The target is a bacterial nucleotidyltransferase domain-containing protein.

Target sequence: MENKNYILNTAKLIITEEVEKAGYKTEAIYLFGSRARGDYKEDSDWDFYVVVDKNMERDTKIRVSGDIRRGLRNKLRISSDILIQPLNIVNERKKQSGYVAYFALKEGLAV

Starting nanobody, numbered sequentially along the chain: EVQLVESGGGLVQAGGSLRLSCVASGIDFNLYHAAWYRQPPGNERDWVATILLRSTYYADSVKGRFTVSRDNAKNTLYLQMNSLEPEDTATYYCWDELDDIWGQGTLVTVSS

The two are predicted to dock like this:
């Protein structure tokens, strides 16, 4: 419980910092996947869905997600997967089963 | 430019198996976050399976019968479909979430 809260609070800071450094605003962060469901293994990824204010092109998404993953590994010693999408796309997709946005917002944990 | 090309569809008898492939091409491309969808004749496109870095997700209707996997060396996404039923008849599409790009689809017809 406390370790998870420390991880999530620190992850929020790292994610927000990297997103802001790239010129974007973090609108929301959701933990999803096995760590949110509770059926994880010790070496399971921490899967984060990061909602940003405006469209981020492919090369920027790859760079920012990579920087976030490295920051999380360095600071928290966790492996992670980072999905980044703008709010308007998330709002559309959260209504449709099959998109990660649907699962992340329905069954994930707000960070 | 990223392109997705599905293959492996065809006619198969109920109870049979098929493996679909989706080959991705493009500079520095990979299928980190990808999915399979299907569109039955005359119906909307339905979600089938999603693969993330290490996690997989399945629609209830295919769970236990279908397996999504990835071969990063070949930039290829796979869908192994076992115990096929006529209701699995559809055009199957792969989707790359990162670029929001769809392939052209591959037709699977399951006959009784």
């Amino acid at each position: 419980m406390e370790n998870k809260n420390y991880i999530l609070n620190t992850a929020k800071l790292i994610i927000t910092e990297e997103v802001e450094k790239a010129g974007y605003k973090t609108e929301a962060i959701y933990l999803f996947g096995s760590r949110a469901r509770g059926d994880y293994k010790e070496d399971s990824d921490w899967d984060f869905y990061v909602v940003v204010d405006k469209n981020m092109e492919r090369d920027t998404k790859i760079r920012v997600s990579g920087d976030i993953r490295r920051g999380l590994r360095n600071k928290l010693r966790i492996s992670s997967d980072i999905l980044i999408q703008p709010l308007n796309i998330v709002n559309e997709r959260k209504k449709q089963s099959g998109y990660v946005a649907y699962f992340a917002l329905k069954e994930g944990l707000a960070v | 430019e990223v392109q997705l090309v599905e293959s492996g569809g065809g006619l198969v008898q109920a109870g049979g198996s098929l493996r679909l492939s989706c080959v991705a091409s493009g500079i520095d491309f990979n299928l980190y976050h990808a999915a399979w969808y299907r569109q039955p004749p005359g119906n909307e496109r339905d979600w089938v399976a999603t693969i993330l870095l290490r996690s997989t997700y399945y629609a209830d209707s295919v769970k236990g019968r279908f397996t999504v996997s990835r071969d990063n060396a070949k930039n290829t996404l796979y869908l192994q479909m076992n115990s096929l039923e006529p209701e699995d008849t559809a055009t199957y599409y792969c989707w790359d979430e990162l670029d929001d790009i769809w392939g052209q689809g591959t037709l699977v017809t399951v006959s009784s």

Every structure and every effect on binding described here comes from computation, not from experiment.

## Variant 1

What do p.Tyr32Leu in the binder's CDR1 and p.Ser55Thr in its CDR2 do together?

They are predicted to boost binding, and this variant becomes the current lead. Tyr32 only grazes target Arg69, and leucine finds no lasting partner. Thr55 turns serine's faint contact with target Asp47 into a hydrogen bond, while binder Tyr57 gains one to target Glu107. Neither replacement can be credited alone.

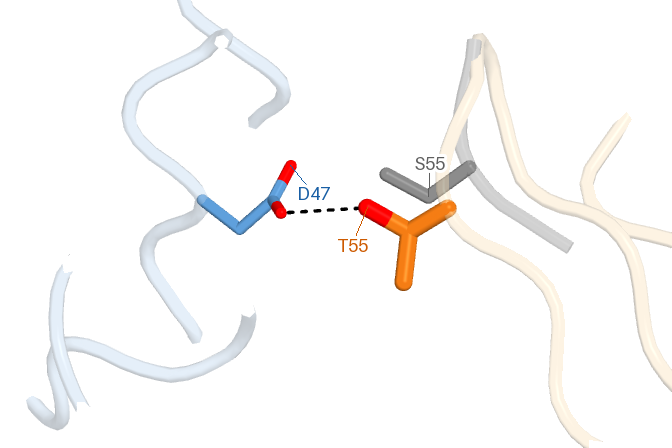
The p.Ser55Thr replacement beside target Asp47, with the old side chain gray, the new one orange and target residues blue. These views use one predicted model apiece and draw its polar contacts as dashes; some don't hold up in repeat predictions, and the text doesn't count them.

## Variant 2

How does the CDR2 pair p.Leu52Asn and p.Leu53Trp fare?

Predicted binding diminishes sharply. Asn52 keeps leucine's contact with target Phe32 and adds Val100, but brings a polar amide to a hydrophobic surface. Trp53 trades packing and a backbone hydrogen bond with target Asp81 for packing and a hydrogen bond with Asp45. Either change could be responsible.

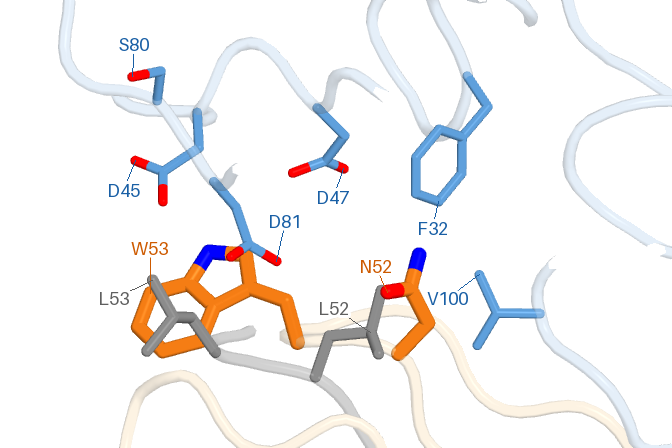
The p.Leu52Asn and p.Leu53Trp replacements with target Phe32, Asp45, Asp81 and Val100.

## Variant 3

What follows from p.Leu53Gly alone?

It is predicted to diminish binding greatly. Leucine's packing and backbone hydrogen bond with target Asp81 give way to glancing contacts with Asp45 and Asp81, and binder His33 also lets go of Asp81. Glycine probably leaves a gap and loosens the loop.

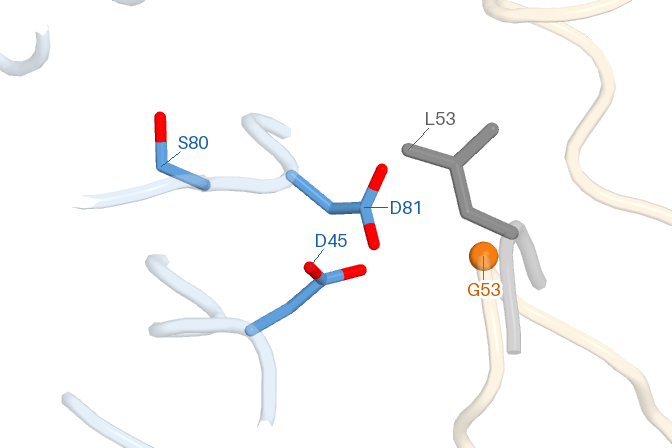
The p.Leu53Gly replacement near target Asp45, Ser80 and Asp81.

## Variant 4

What happens with p.Tyr57Phe in CDR2 and p.Asp99Ser in CDR3?

Binding is predicted to diminish steeply. Tyr57 lies against target Phe103 and hydrogen-bonds to Glu107, whereas phenylalanine merely brushes target Phe32. Ser99 still touches target Arg58 but lacks the charge for aspartate's salt bridge. Both losses may matter.

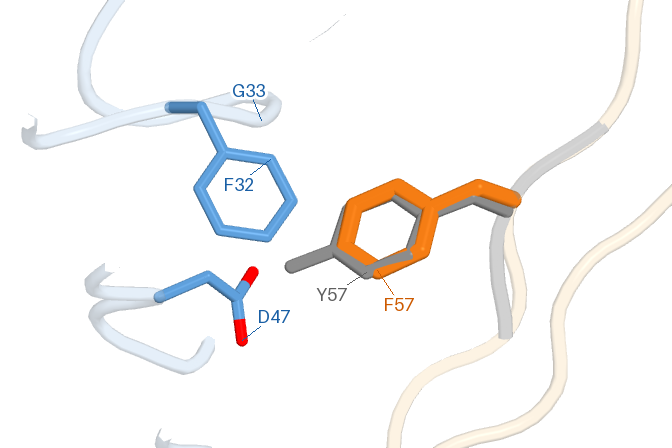
The p.Tyr57Phe replacement near target Phe32, Gly33 and Asp47, with the old binder laid onto the new pose.

## Variant 5

Does the CDR3 replacement p.Glu97Asp change anything?

It is predicted to boost binding and becomes the current lead. Like glutamate, Asp97 forms a salt bridge with target Arg93 and a hydrogen bond to the target's Val100 backbone. It gives up packing against target Tyr99 but adds hydrogen bonds with Gln85 and, through its own backbone, Arg93.

The shorter side chain seems to seat the binder differently: its Thr50 now reaches target Gly98 and Phe103, while its His33 leaves target Asp81.

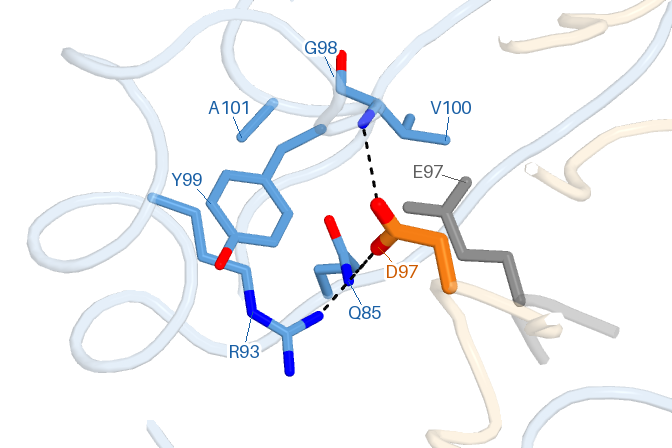
The p.Glu97Asp replacement among target Gln85, Arg93, Tyr99 and Val100.

## Variant 6

What does p.Tyr57Phe do by itself?

A large drop in binding is predicted. Without a hydroxyl, the ring cannot hydrogen-bond to target Glu107, and it moves from target Phe103 to Phe32 and Gly33. The binder repositions, and its Thr50 also loses Phe103. The hydroxyl probably helps hold CDR2 in place.

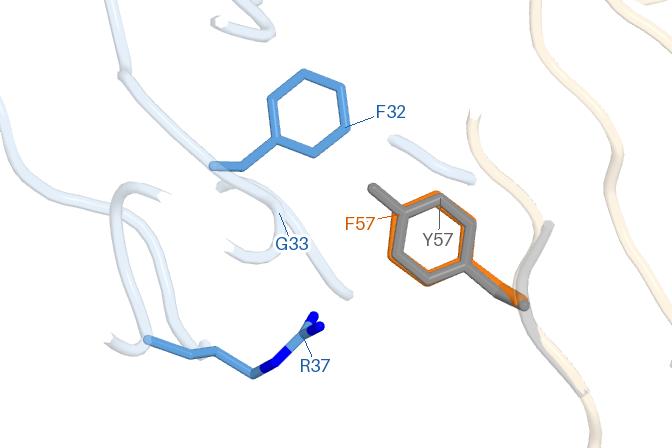
The p.Tyr57Phe replacement near target Phe32, Gly33 and Arg37, with the old binder laid onto the new pose.

## Variant 7

How do p.Leu52Phe in CDR2 and p.Asp100Asn in CDR3 combine?

They are predicted to diminish binding strongly. Phe52 adds target Phe103 to leucine's partners, Phe32 and Val100, but neutral Asn100 forfeits the salt bridge with target Arg93. Binder Asp97 also loses its hydrogen bond to target Gln85. Lost charge, added bulk or both may be the cause.

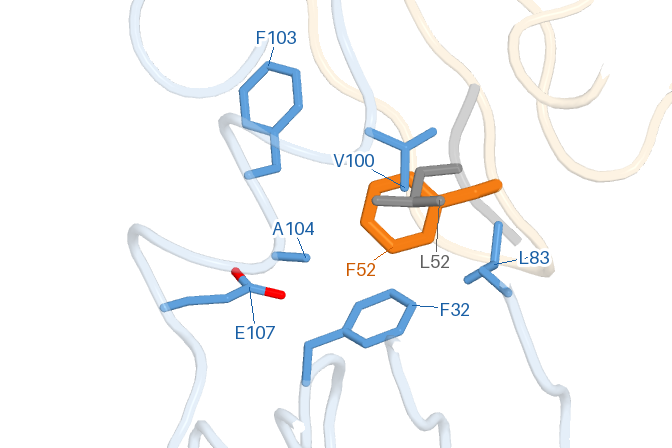
The p.Leu52Phe replacement among target Phe32, Val100 and Phe103.

## Variant 8

What about p.Tyr57Phe with p.Asp100Asn?

Modelled binding diminishes markedly. Phe57 touches target Phe32 and Phe103 but has no bond to Glu107, while Asn100 disengages from target Arg93, and the binder settles differently. Because p.Tyr57Phe is costly alone, asparagine's share is unclear.

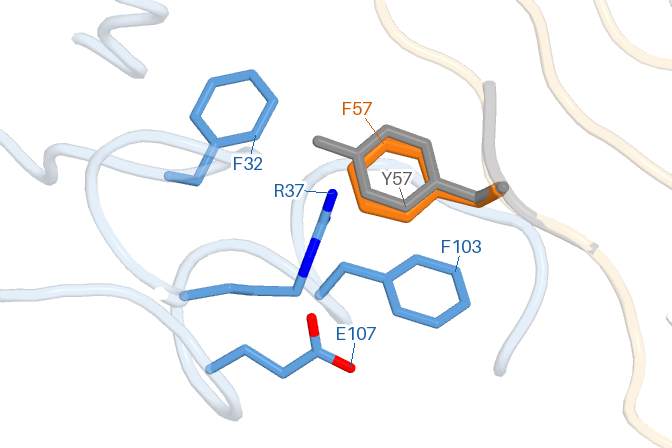
The p.Tyr57Phe replacement with target Phe32, Phe103 and Glu107, the old binder laid onto the new pose.

## Variant 9

What results from pairing p.Leu52Phe with p.Tyr57Phe?

The pair is predicted to diminish binding severely. In the current lead, Leu52 rests against target Phe32 and Val100, and Tyr57 engages Phe103 and Glu107. The variant cannot be placed reliably on the target, so contacts offer no explanation.

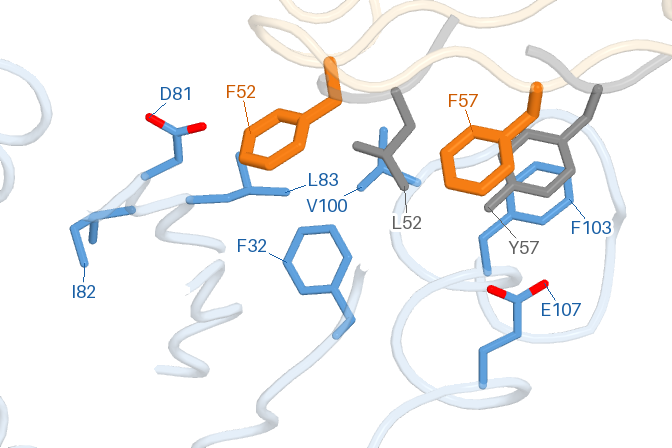
The p.Leu52Phe and p.Tyr57Phe replacements with target Phe32, Val100, Phe103 and Glu107.

## Variant 10

How does the binder respond to p.Leu53Ala with p.Tyr57Phe?

Its predicted binding diminishes greatly. Ala53 makes a backbone hydrogen bond to target Asp81 but loses leucine's packing against Phe32, Asp47 and Asp81. In the altered arrangement, Phe57 leaves target Phe103 and Glu107 and only skims Arg37. Alanine's own effect is not isolated.

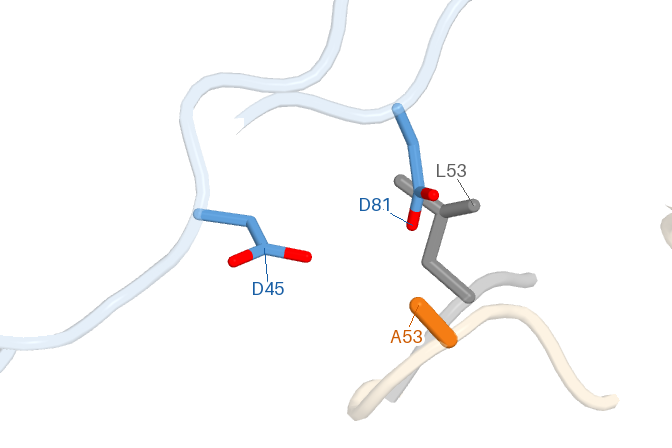
The p.Leu53Ala replacement near target Asp45 and Asp81, with the old binder laid onto the new pose.

## Variant 11

What if p.Tyr57Phe accompanies p.Leu98Asp in CDR3?

Binding is predicted to diminish. Phe57 meets target Phe32 and Phe103 but again misses Glu107. Asp98 keeps a backbone hydrogen bond to target Lys61 and adds one to Gln85, while losing leucine's packing against Leu83, Gln85 and Val100. The decline is milder than with p.Tyr57Phe alone, so aspartate may compensate in part.

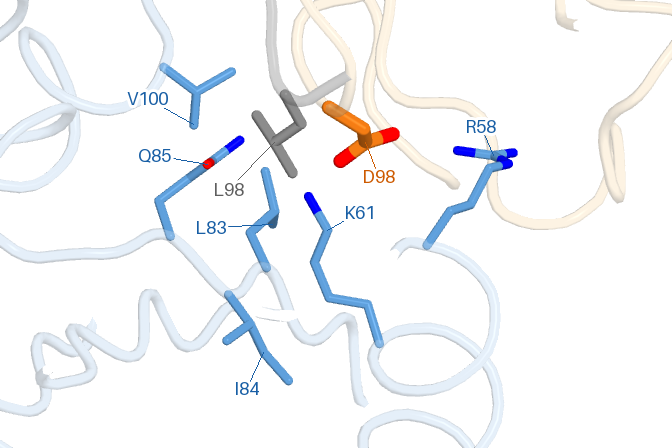
The p.Leu98Asp replacement among target Lys61, Leu83, Gln85 and Val100.

## Variant 12

What do the CDR1 replacements p.Phe29Ile and p.His33Ala bring?

A boost in binding is predicted, making this the current lead. Ile29, like phenylalanine, scarcely meets target Arg58. His33 only grazes target Leu83 and Val100, whereas alanine nestles against Val100. Binder Ile27 gains a backbone hydrogen bond to target Arg58, and binder Asp28 contacts target Ile62. Smaller side chains may let CDR1 approach more closely, though their contributions cannot be separated.

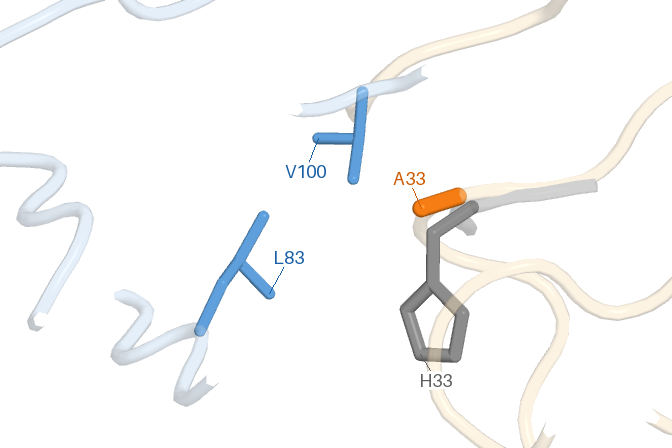
The p.His33Ala replacement beside target Leu83 and Val100.

## Variant 13

What is the effect of p.Asp97Trp?

It is predicted to diminish binding drastically. Aspartate links target Gln85, Arg93 and the Val100 backbone, while the tryptophan variant has no dependable modelled position. A bulky, uncharged ring probably suits this polar site poorly.

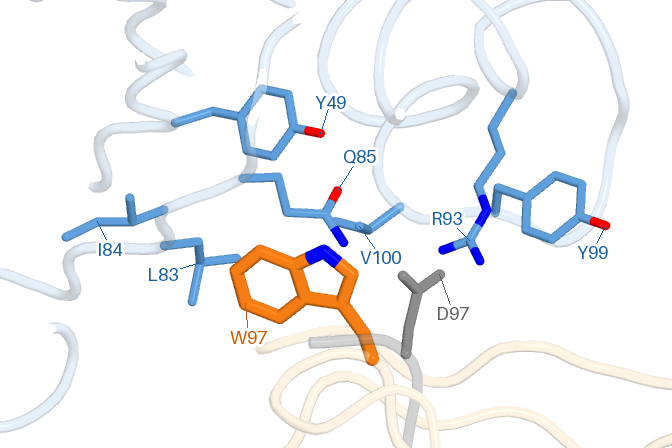
The p.Asp97Trp replacement near target Gln85, Arg93 and Val100, with the variant laid onto the earlier design's pose.

## Variant 14

How does p.Tyr57Asp compare with the current lead?

Predicted binding is much diminished. Asp57 still touches target Phe103, but the hydrogen bond to Glu107 disappears, and the two negative charges may repel. Together with the phenylalanine result, this suggests that the position needs tyrosine's hydroxyl at the end of a long side chain.

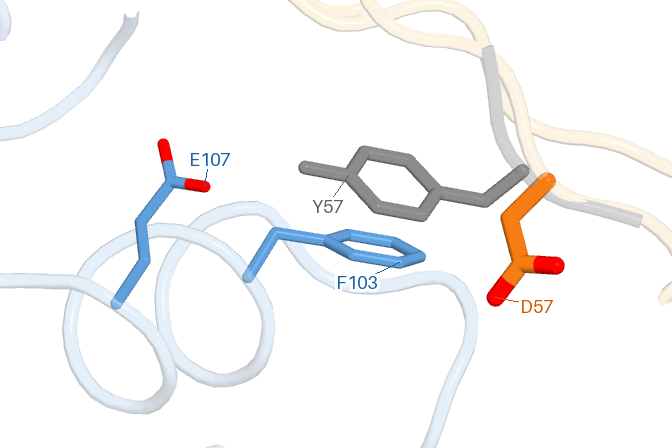
The p.Tyr57Asp replacement beside target Phe103 and Glu107.

## Variant 15

What comes of restoring two starting residues with p.Leu32Tyr and p.Asp97Glu?

Together they are predicted to diminish binding substantially. Position 32 swaps faint contacts with target Asp81 and Leu83 for one with Arg69. Glu97 retains target Arg93 and Val100 but now bonds to Gln85 through its backbone. The binder moves, and CDR1 loses its new contacts with target Ile62 and Val100. This fits the earlier preference for Asp97, though Tyr32 may contribute.

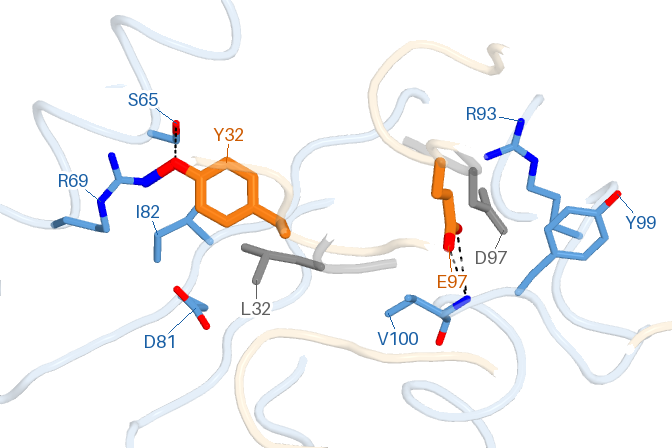
The p.Asp97Glu and p.Leu32Tyr replacements with target Arg69, Asp81, Arg93 and Val100.

## Variant 16

What does p.Thr50Gly in CDR2 do?

Binding is predicted to diminish. Threonine hydrogen-bonds to the backbone of target Gly98 and leans against Phe103, and glycine does neither. Binder Leu52 picks up contact with Phe103, which apparently does not make up for the loss.

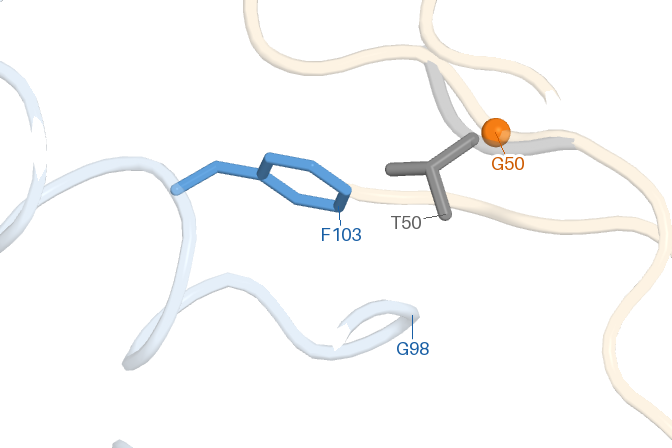
The p.Thr50Gly replacement near target Gly98 and Phe103.

## Variant 17

How do p.Leu32Phe and p.Leu98Phe fare together?

They are predicted to diminish binding. Phe32 in the binder loses leucine's faint contacts with target Asp81 and Leu83. Phe98 keeps its backbone hydrogen bond to target Lys61, but its packing moves from Leu83 and Gln85 to Lys61 and Ile62. Binder Asp99 loses its salt bridge with Lys61, perhaps because the ring intrudes, although neither replacement is tested alone.

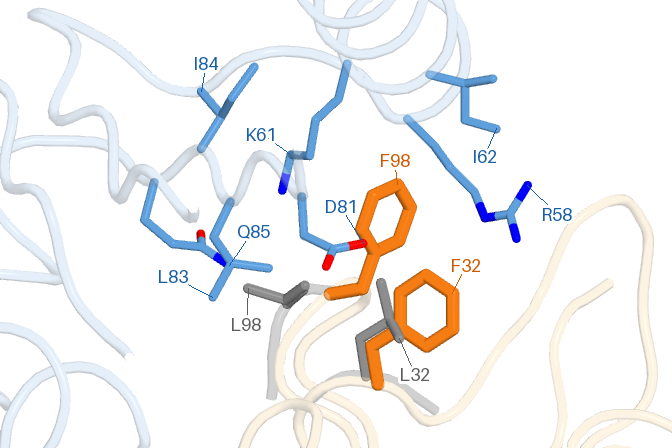
The p.Leu98Phe and p.Leu32Phe replacements with target Lys61, Ile62, Leu83 and Gln85.

## The resulting design

Variant 12 is the best overall, carrying p.Phe29Ile, p.Tyr32Leu, p.His33Ala, p.Ser55Thr and p.Glu97Asp. It is predicted to bind far better than the starting nanobody, with a confidently modelled interface.

Final sequence: EVQLVESGGGLVQAGGSLRLSCVASGIDINLLAAAWYRQPPGNERDWVATILLRTTYYADSVKGRFTVSRDNAKNTLYLQMNSLEPEDTATYYCWDDLDDIWGQGTLVTVSS

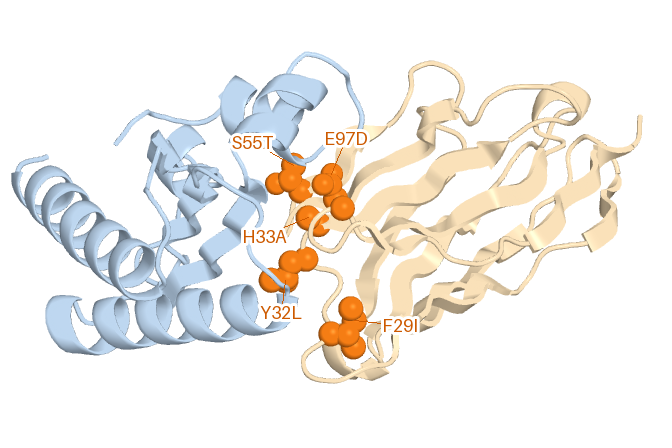
The final complex, with the target pale blue, the binder pale orange and side chains that differ from the start as orange spheres.

## What this target wants

In CDR3, the predictions favor a short acidic side chain at position 97, joining target Gln85, Arg93 and the Val100 backbone. The best design also pairs binder Asp99 with target Arg58 and Lys61, and binder Asp100 with Arg93, though neither charge is tested alone.

In CDR2, they favor Tyr57 to span target Phe103 and Glu107, Thr50 to engage Gly98 and Phe103, and a leucine-sized side chain at 53 against Phe32, Asp47 and Asp81. Binder Leu52 covers target Phe32 and Val100, while binder Arg54 complements the target's acidic Asp45, Asp47 and Asp81. Binder Trp47 and Trp95 add aromatic packing around target Phe103 and Tyr99, respectively.

The predictions argue against phenylalanine or aspartate at binder position 57, glycine at 50 or 53, and tryptophan at 97. More tentatively, since the evidence comes from paired replacements, they favor compact CDR1 side chains at 29, 32 and 33, and leucine over phenylalanine at 52 and 98.